# Study Guide: Binder Design Against an SMI1/KNR4 Family Protein

The target is an SMI1/KNR4 family protein from Pseudomonas.

Target sequence: MTYLDEELIEDFKKINTPIVILPKERHNSIVQKINDNIPFSGSQIAWSLLEKSTYLGATTSQPALKSLDKKIKLIAEGDVLLVGDSTDNAYSINVKDLFLALRIFSTIPQHTYITQEDQSWIACISFEGDIYFAIL

Starting binder, the first baseline: SSSSSSANAPKGLEAGERPDLPPGVTLKNLVNEMYPLYKKYGLRESALAFRRELERLVDAGASSEELLAFVERSRPEHAEEAAEVAAA

Predicted complex (target, then binder):
Amino acid sequence: MTYLDEELIEDFKKINTPIVILPKERHNSIVQKINDNIPFSGSQIAWSLLEKSTYLGATTSQPALKSLDKKIKLIAEGDVLLVGDSTDNAYSINVKDLFLALRIFSTIPQHTYITQEDQSWIACISFEGDIYFAIL
Amino acid sequence: SSSSSSANAPKGLEAGERPDLPPGVTLKNLVNEMYPLYKKYGLRESALAFRRELERLVDAGASSEELLAFVERSRPEHAEEAAEVAAA
Repeated sequence: MTYLDEELIEDFKKINTPIVILPKERHNSIVQKINDNIPFSGSQIAWSLLEKSTYLGATTSQPALKSLDKKIKLIAEGDVLLVGDSTDNAYSINVKDLFLALRIFSTIPQHTYITQEDQSWIACISFEGDIYFAIL
Repeated sequence: SSSSSSANAPKGLEAGERPDLPPGVTLKNLVNEMYPLYKKYGLRESALAFRRELERLVDAGASSEELLAFVERSRPEHAEEAAEVAAA
């Protein structure tokens, strides 16, 4: 478990938001599916190669995080998955608590990816604070 | 069963895990080592700048010696002292 994983878990505990901590095997499986099925240019998704992608703004803008939350809530029910490039665990949270998760994950210095089990869509909050969403 | 469509350099979420680097010299490990130090000194913007430059060096193919030299120069003790001089 990395320092950033421990920070995330502590932050969720402080706000009493239930999360499911998934083991490193699940994290690696989710990451492998992303890497295998989504085009990358180096360390970043090649968003220009995804026909149904959109840029939602920067994390310094509260409307951008809310826009992502609303966009996901329109198409997702139940649980969503969060993984990152500098954490060991995958995280699962009910979509009703998603906005709180987005705020917490946006505070650490990593690229964070949000998706569902079937990977029918993907979002990214870059460490620089840029927010992207794509239907796959 | 681990299968990949081609044997090539790591990319995506694993781009910072180059096989040519020692096990402790990865973007993930270096970020996790340095972030708590920056947080301890209250240097949040320095933590983001460190990640940005580290990712740039990794993407540019910097050697382990170059990465470790960058980390040493970026230690909060040195960064705080350098920032005071630069702000003058």

Every structure and every binding outcome described here is computed; none has been measured.

## The loop at L13, helix 2 and helix 3

Problem: L13 lies in the binder's loop before helix 2, and P36 lies within helix 2. A candidate carries L13K + P36Y, a charged residue for a greasy one and an aromatic ring for proline. How does it compare with the baseline?

Solution: L13K + P36Y is expected to reduce affinity, so the baseline stays. L13 packs against the target's V31, I34, G84, D85 and Y113; K13 keeps none of that and makes only a backbone-to-backbone hydrogen bond with the target's N35. Y36 still packs on the target's Y3, as P36 does. The whole pose shifts, bringing the binder's A9 against D85 and P10 against I34. A likely reason is that a charged lysine suits this largely nonpolar pocket poorly, though the pair is not separated.

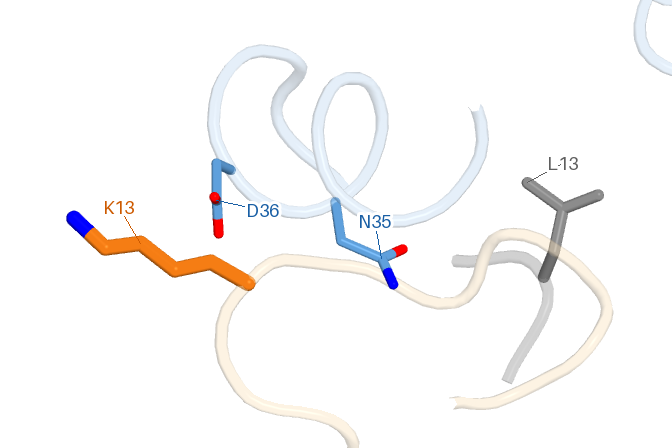
Close-up of L13K, with the old side chain in gray, the new one in orange and the target's N35 and D36 in blue; the old binder is laid onto the new pose. Here and below, any dashes link polar atoms that lie close in one sampled model; the text follows the consensus of the predictions, so the two can differ.

Problem: A60 sits on helix 3 of the binder. The substitution A60E adds a longer, acidic side chain. What does it do?

Solution: A60E is predicted to be tolerated, with affinity about the same, and it is not carried forward. Neither A60 nor E60 has a lasting contact with the target, which fits the flat result. Nearby changes are small: the binder's L13 reaches the target's F40, while E55 stops packing on F127.

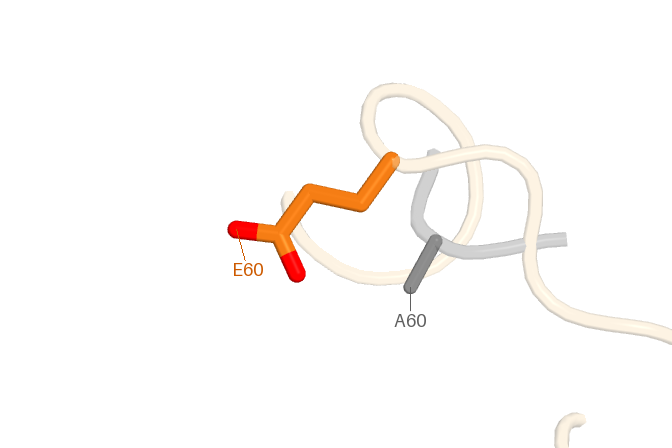
Close-up of A60E, where no target residue is close enough to be drawn.

Problem: K39 is on helix 2 and R51 on helix 3. A candidate makes both aromatic, K39Y + R51W. Does it hold up?

Solution: K39Y + R51W is predicted to be severely damaging, and the baseline is unchanged. K39 forms a salt bridge with the target's E7. R51 forms one with D85, hydrogen bonds to S86 and the backbone of P109, and packs on P109 and F127. With both replaced, the model finds no reliable placement for the binder. Losing two positive charges that face target acids may be the cause, but the shares of the two substitutions are unknown.

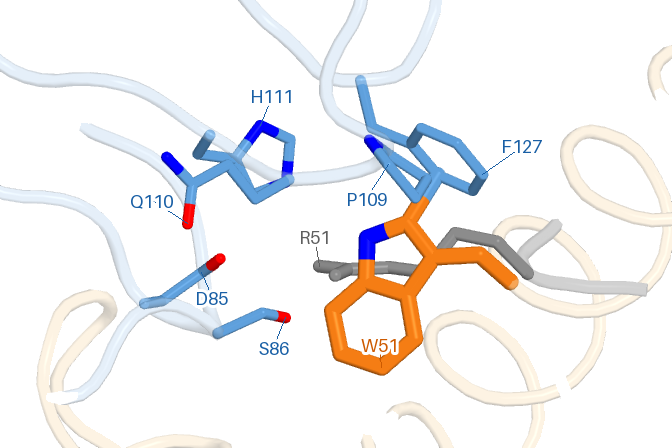
Close-up of R51W with the target's D85, S86, P109, Q110, H111 and F127.

## Position 51 on helix 3

Problem: Now R51 changes alone, to phenylalanine. Can R51F do the arginine's work?

Solution: No; R51F is expected to reduce affinity, and R51 remains in the baseline. F51 still packs on the target's F127 but gives up the salt bridge with D85, the hydrogen bonds and the packing on P109. The binder's R52 also loses its salt bridge with E128, while L48 gains packing on F127. The ring probably cannot make up for the missing charge.

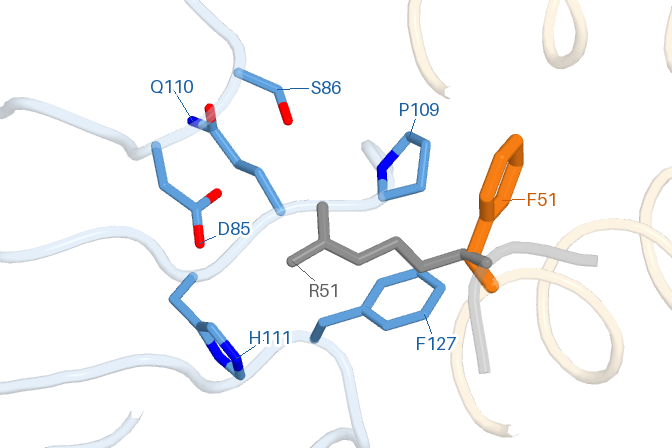
Close-up of R51F with the target's D85, S86, P109, Q110, H111 and F127.

Problem: Methionine is flexible and uncharged. How does R51M fare?

Solution: R51M, too, is expected to reduce affinity, and the baseline stands. M51 keeps the packing on both P109 and F127, yet the salt bridge with D85 and the hydrogen bonds to S86 and P109 are gone. New hydrogen bonds from the binder's K28 to the backbone of T87, and from D59 to the backbone of S43, do not rescue it. Since the packing survives, the lost polar contacts are the likelier reason.

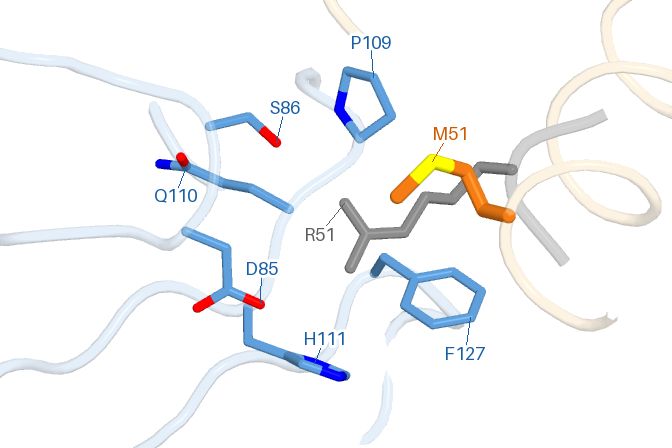
Close-up of R51M with the target's D85, S86, P109, Q110, H111 and F127.

Problem: The next candidate combines V31P, in the binder's helix 2, with R51S on helix 3. What should one expect?

Solution: V31P + R51S is predicted to be severely damaging and is dropped. The binder's V31 only grazes the target's L4, S86 and P109, whereas R51 holds the contacts already described. The model no longer settles on a dependable pose. Proline tends to disrupt helices and serine carries no charge, so either substitution could contribute; this candidate cannot say which matters more.

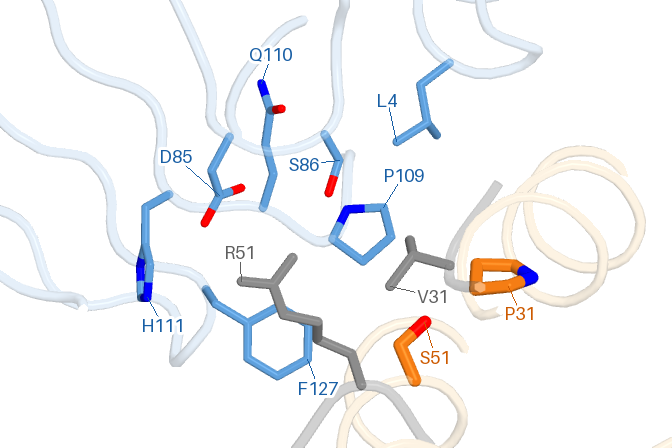
Close-up of V31P and R51S with the target's L4, D85, S86, P109, Q110, H111 and F127.

## The loop again, with position 39 on helix 2

Problem: A15 is in the same loop as L13. The candidate A15E + K39E adds one acid there and reverses the charge on helix 2. Is this an improvement?

Solution: A15E + K39E is expected to reduce affinity, leaving the baseline as it was. A15 packs on the target's S43, and E15 has no steady contact. K39's salt bridge with E7 disappears; E39 instead packs on and hydrogen bonds to Y3, with its negative charge close to that of E7. Repulsion between the two acids is a plausible reason, although A15E may also play a part.

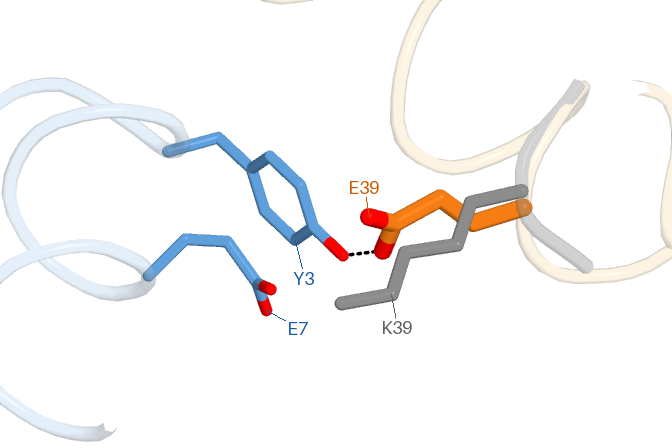
Close-up of K39E with the target's Y3 and E7.

Problem: L13T + K39R puts a small polar residue in the loop and keeps a positive charge on helix 2. Does the gentler change at position 39 help?

Solution: L13T + K39R is predicted to be severely damaging, and neither substitution is kept. L13's packing on the target's V31, I34, G84, D85 and Y113 and K39's salt bridge with E7 both belong to a pose that the model can no longer find with confidence. Because arginine preserves the charge, the loss of nonpolar bulk at position 13 is the stronger suspect, but that is not isolated.

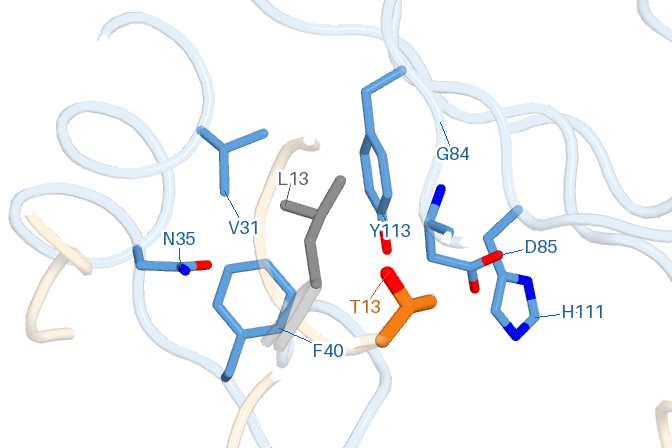
Close-up of L13T with the target's V31, N35, F40, G84, D85, H111 and Y113; the variant is laid onto the earlier design's pose.

## Position 28 on helix 2

Problem: K28 and K39 both lie on helix 2. K28A + K39I makes both uncharged. What happens?

Solution: K28A + K39I is predicted to be severely damaging, so both lysines stay in the baseline. K28 packs on the target's S86 and forms a salt bridge with D88, despite sitting near the like-charged K24; K39 pairs with E7. The variant yields no trustworthy pose. Two charge pairs are lost at once, which may explain the size of the drop without dividing the blame.

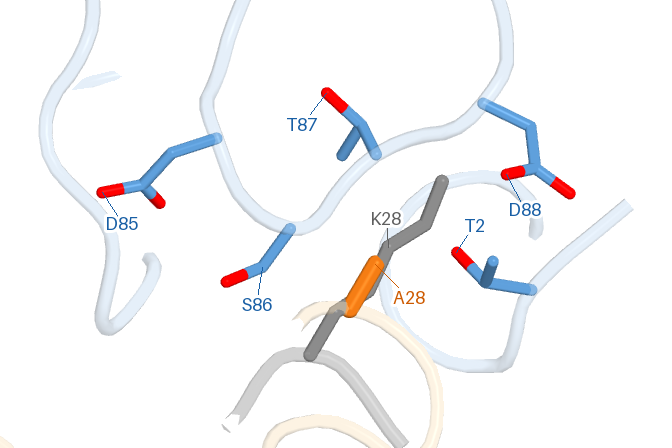
Close-up of K28A with the target's T2, D85, S86, T87 and D88.

Problem: K28N changes this position alone, to a polar but neutral residue. Is polarity enough?

Solution: Apparently not: K28N is predicted to be severely damaging, and K28 is retained. Here too the model loses its confident pose, so no new contacts can be read. As asparagine has no charge, it cannot replace the salt bridge with the target's D88, and this is the probable reason.

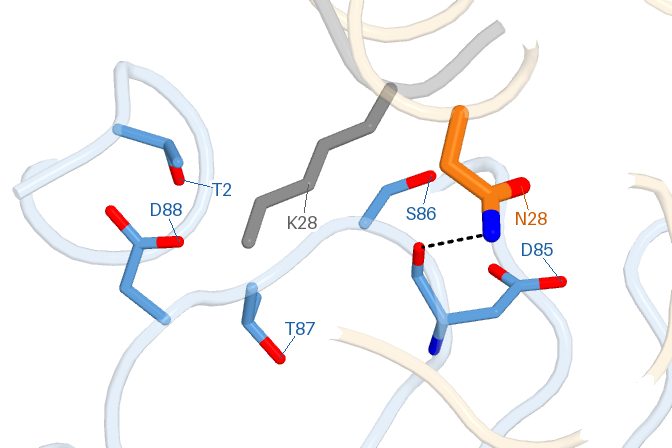
Close-up of K28N with the target's T2, D85, S86, T87 and D88.

Problem: K28M + R44S pairs a long, uncharged side chain on helix 2 with a small one on helix 3. Can length stand in for charge?

Solution: K28M + R44S is predicted to be severely damaging, and the baseline does not move. K28 has the salt bridge with D88 and the packing on S86, while R44 has no lasting contact in the baseline. Again, the pose cannot be trusted. The missing charge at position 28 is a reasonable suspect, in line with K28N, but R44S is not cleared.

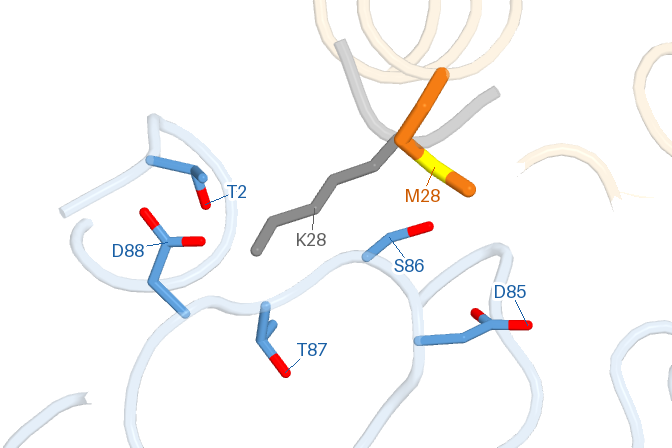
Close-up of K28M with the target's T2, D85, S86, T87 and D88.

## Helix 3 at positions 47 and 55, with helix 2

Problem: A47 lies on helix 3. A47F swaps a small side chain for a large aromatic one. Where does that lead?

Solution: A47F is predicted to be advantageous and is carried forward into the baseline. A47 has no steady contact, whereas F47 packs on the target's P109. The binder's K28 also gains a hydrogen bond to the backbone of T87, and D59 gains one to the backbone of S43. In exchange, L13 loses packing on G84, N32 on L4 and K39 on E7. The added nonpolar surface against P109 is the likely benefit.

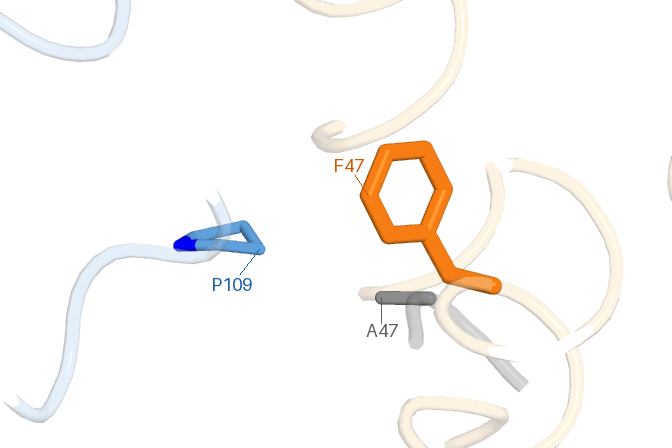
Close-up of A47F with the target's P109.

Problem: With F47 in place, Y35R + E55N alters helix 2 and helix 3. Does the baseline survive the challenge?

Solution: It does, since Y35R + E55N is predicted to be severely damaging. Y35 packs on the target's Y3, L4 and P109. E55 hydrogen bonds to S43, Q44 and H111 and packs on S43, H111 and F127, though it lies near the like-charged D85. The model gives no credible pose for the variant. Replacing an aromatic ring with a charge may cost nonpolar contact, but E55N could be just as responsible.

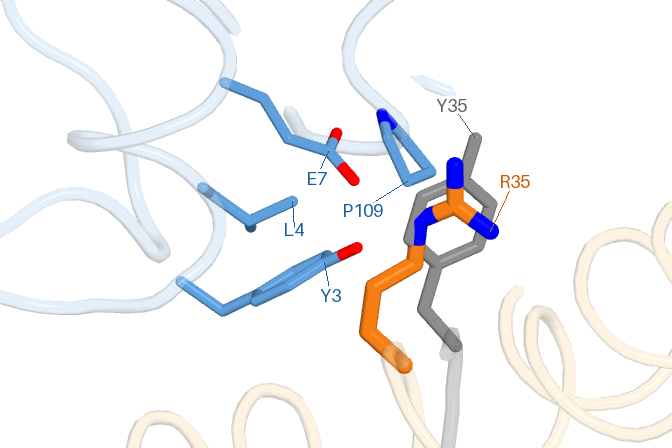
Close-up of Y35R with the target's Y3, L4, E7 and P109.

Problem: K28G + E55K removes one side chain on helix 2 and reverses a charge on helix 3. What is the result?

Solution: K28G + E55K is predicted to be severely damaging and is not adopted. The binder takes up a different pose. K28's salt bridge with D88 and its contacts with S86 and T87 vanish, and G28 merely brushes F127. K55 packs on E128 in place of E55's contacts with S43, Q44, H111 and F127. Glycine has no side chain to pair with D88, a likely part of the loss, but the two effects remain entangled.

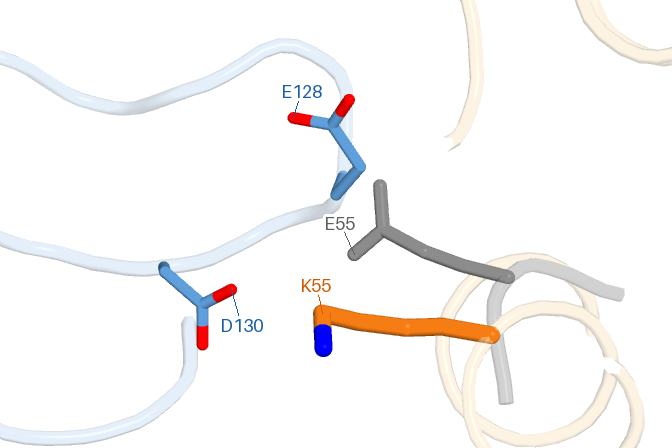
Close-up of E55K with the target's E128 and D130; the old binder is laid onto the new pose.

## The binder's ends and connecting segments

Problem: S3 is on helix 1 and A86 on helix 4. S3R + A86E adds a positive and a negative charge near the two ends of the chain. Does this matter?

Solution: S3R + A86E is predicted to be advantageous, and both substitutions join the baseline. Neither position has a steady target contact before or after. The contacts therefore do not explain the gain, and nothing shows which substitution brings it.

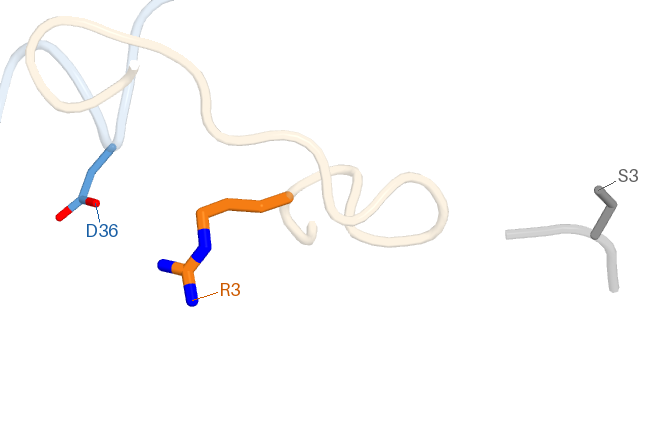
Close-up of S3R with the target's D36; the old binder is laid onto the new pose.

Problem: P22 sits in a loop and P76 on helix 4. What does P22A + P76E do?

Solution: P22A + P76E is expected to enhance affinity, and the baseline takes in both. Neither residue touches the target steadily, before or after. Elsewhere, the binder's K28 gains packing on T2 and K39 regains packing on E7, while E55 loses its hydrogen bond to S43. These mixed shifts do not clearly account for the gain, and credit cannot be divided.

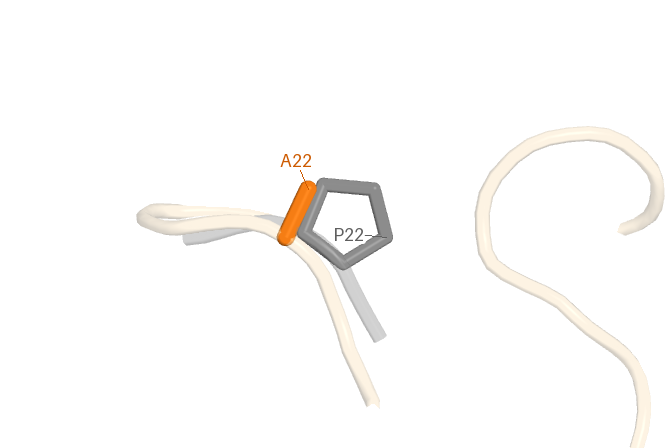
Close-up of P22A, where no target residue is close enough to be drawn.

## Helix 2 at positions 27 and 32

Problem: L27W + N32Q enlarges two side chains on helix 2, one to an aromatic ring and one to a longer amide. Is bigger better?

Solution: L27W + N32Q is predicted to be severely damaging, and the baseline keeps L27 and N32. W27 does gain packing on the target's D85 and a hydrogen bond to S86, where L27 only skims D85. N32, however, hydrogen bonds to T2 and to the backbones of Y3, L4 and S86, and packs on T2, Y3 and L4. Q32 retains only the packing on T2 and the bond to Y3's backbone. The longer amide probably fits this site less well, though L27W may share the blame.

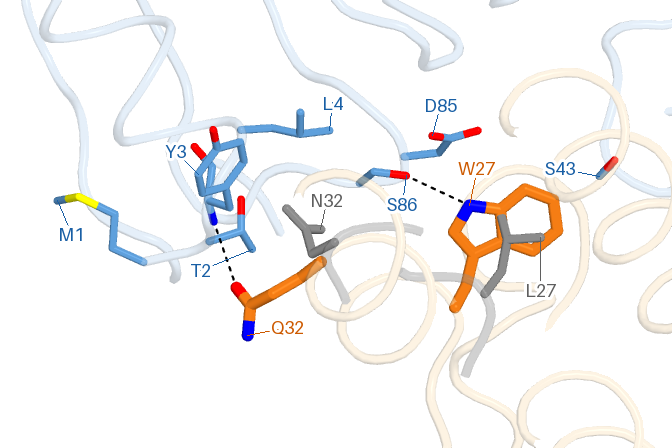
Close-up of L27W and N32Q with the target's M1, T2, Y3, L4, S43, D85 and S86.

## The complete binder

The overall best is the last baseline, the starting design with A47F, S3R + A86E and P22A + P76E. It is predicted to bind far better than the start.

Final binder: SSRSSSANAPKGLEAGERPDLAPGVTLKNLVNEMYPLYKKYGLRESFLAFRRELERLVDAGASSEELLAFVERSREEHAEEAAEVEAA

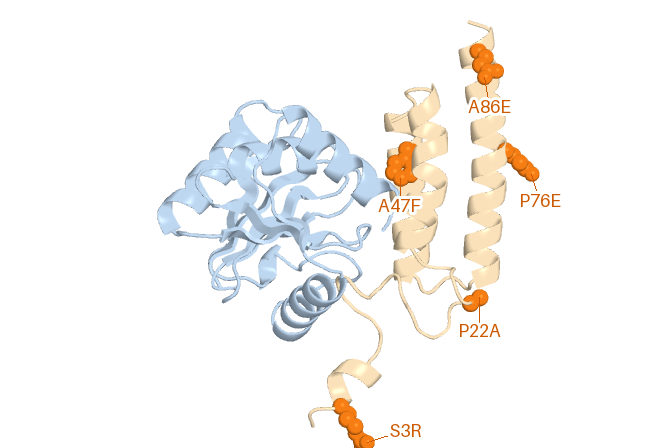
The whole final complex, with the target in pale blue, the binder in pale orange and the side chains that differ from the start as orange spheres.

## What this target wants from a binder

The predictions favor positive charge opposite the target's acids. Position 28 needs lysine, near D88: K28N fails alone, and the alanine, methionine and glycine variants fail in company. Position 51 needs arginine, which combines a salt bridge to D85 with hydrogen bonds and packing; phenylalanine and methionine each lose out alone. Lysine at 39, facing E7, also looks useful, but every test there includes a second substitution.

Nonpolar and aromatic side chains suit other places. Phenylalanine at 47 helps by itself, against P109. Leucine at 13 and tyrosine at 35 appear to deserve keeping, as do asparagine at 32 and glutamate at 55 for their hydrogen bonds, although none of these four is tested in isolation.

What the predictions advise against is trading the charges at 28 or 51 for neutral bulk, and, more tentatively, placing an acid near E7 or a polar residue at 13. Away from the contacts there is more freedom: A60E changes little, and the pairs S3R + A86E and P22A + P76E help for reasons the contacts leave open.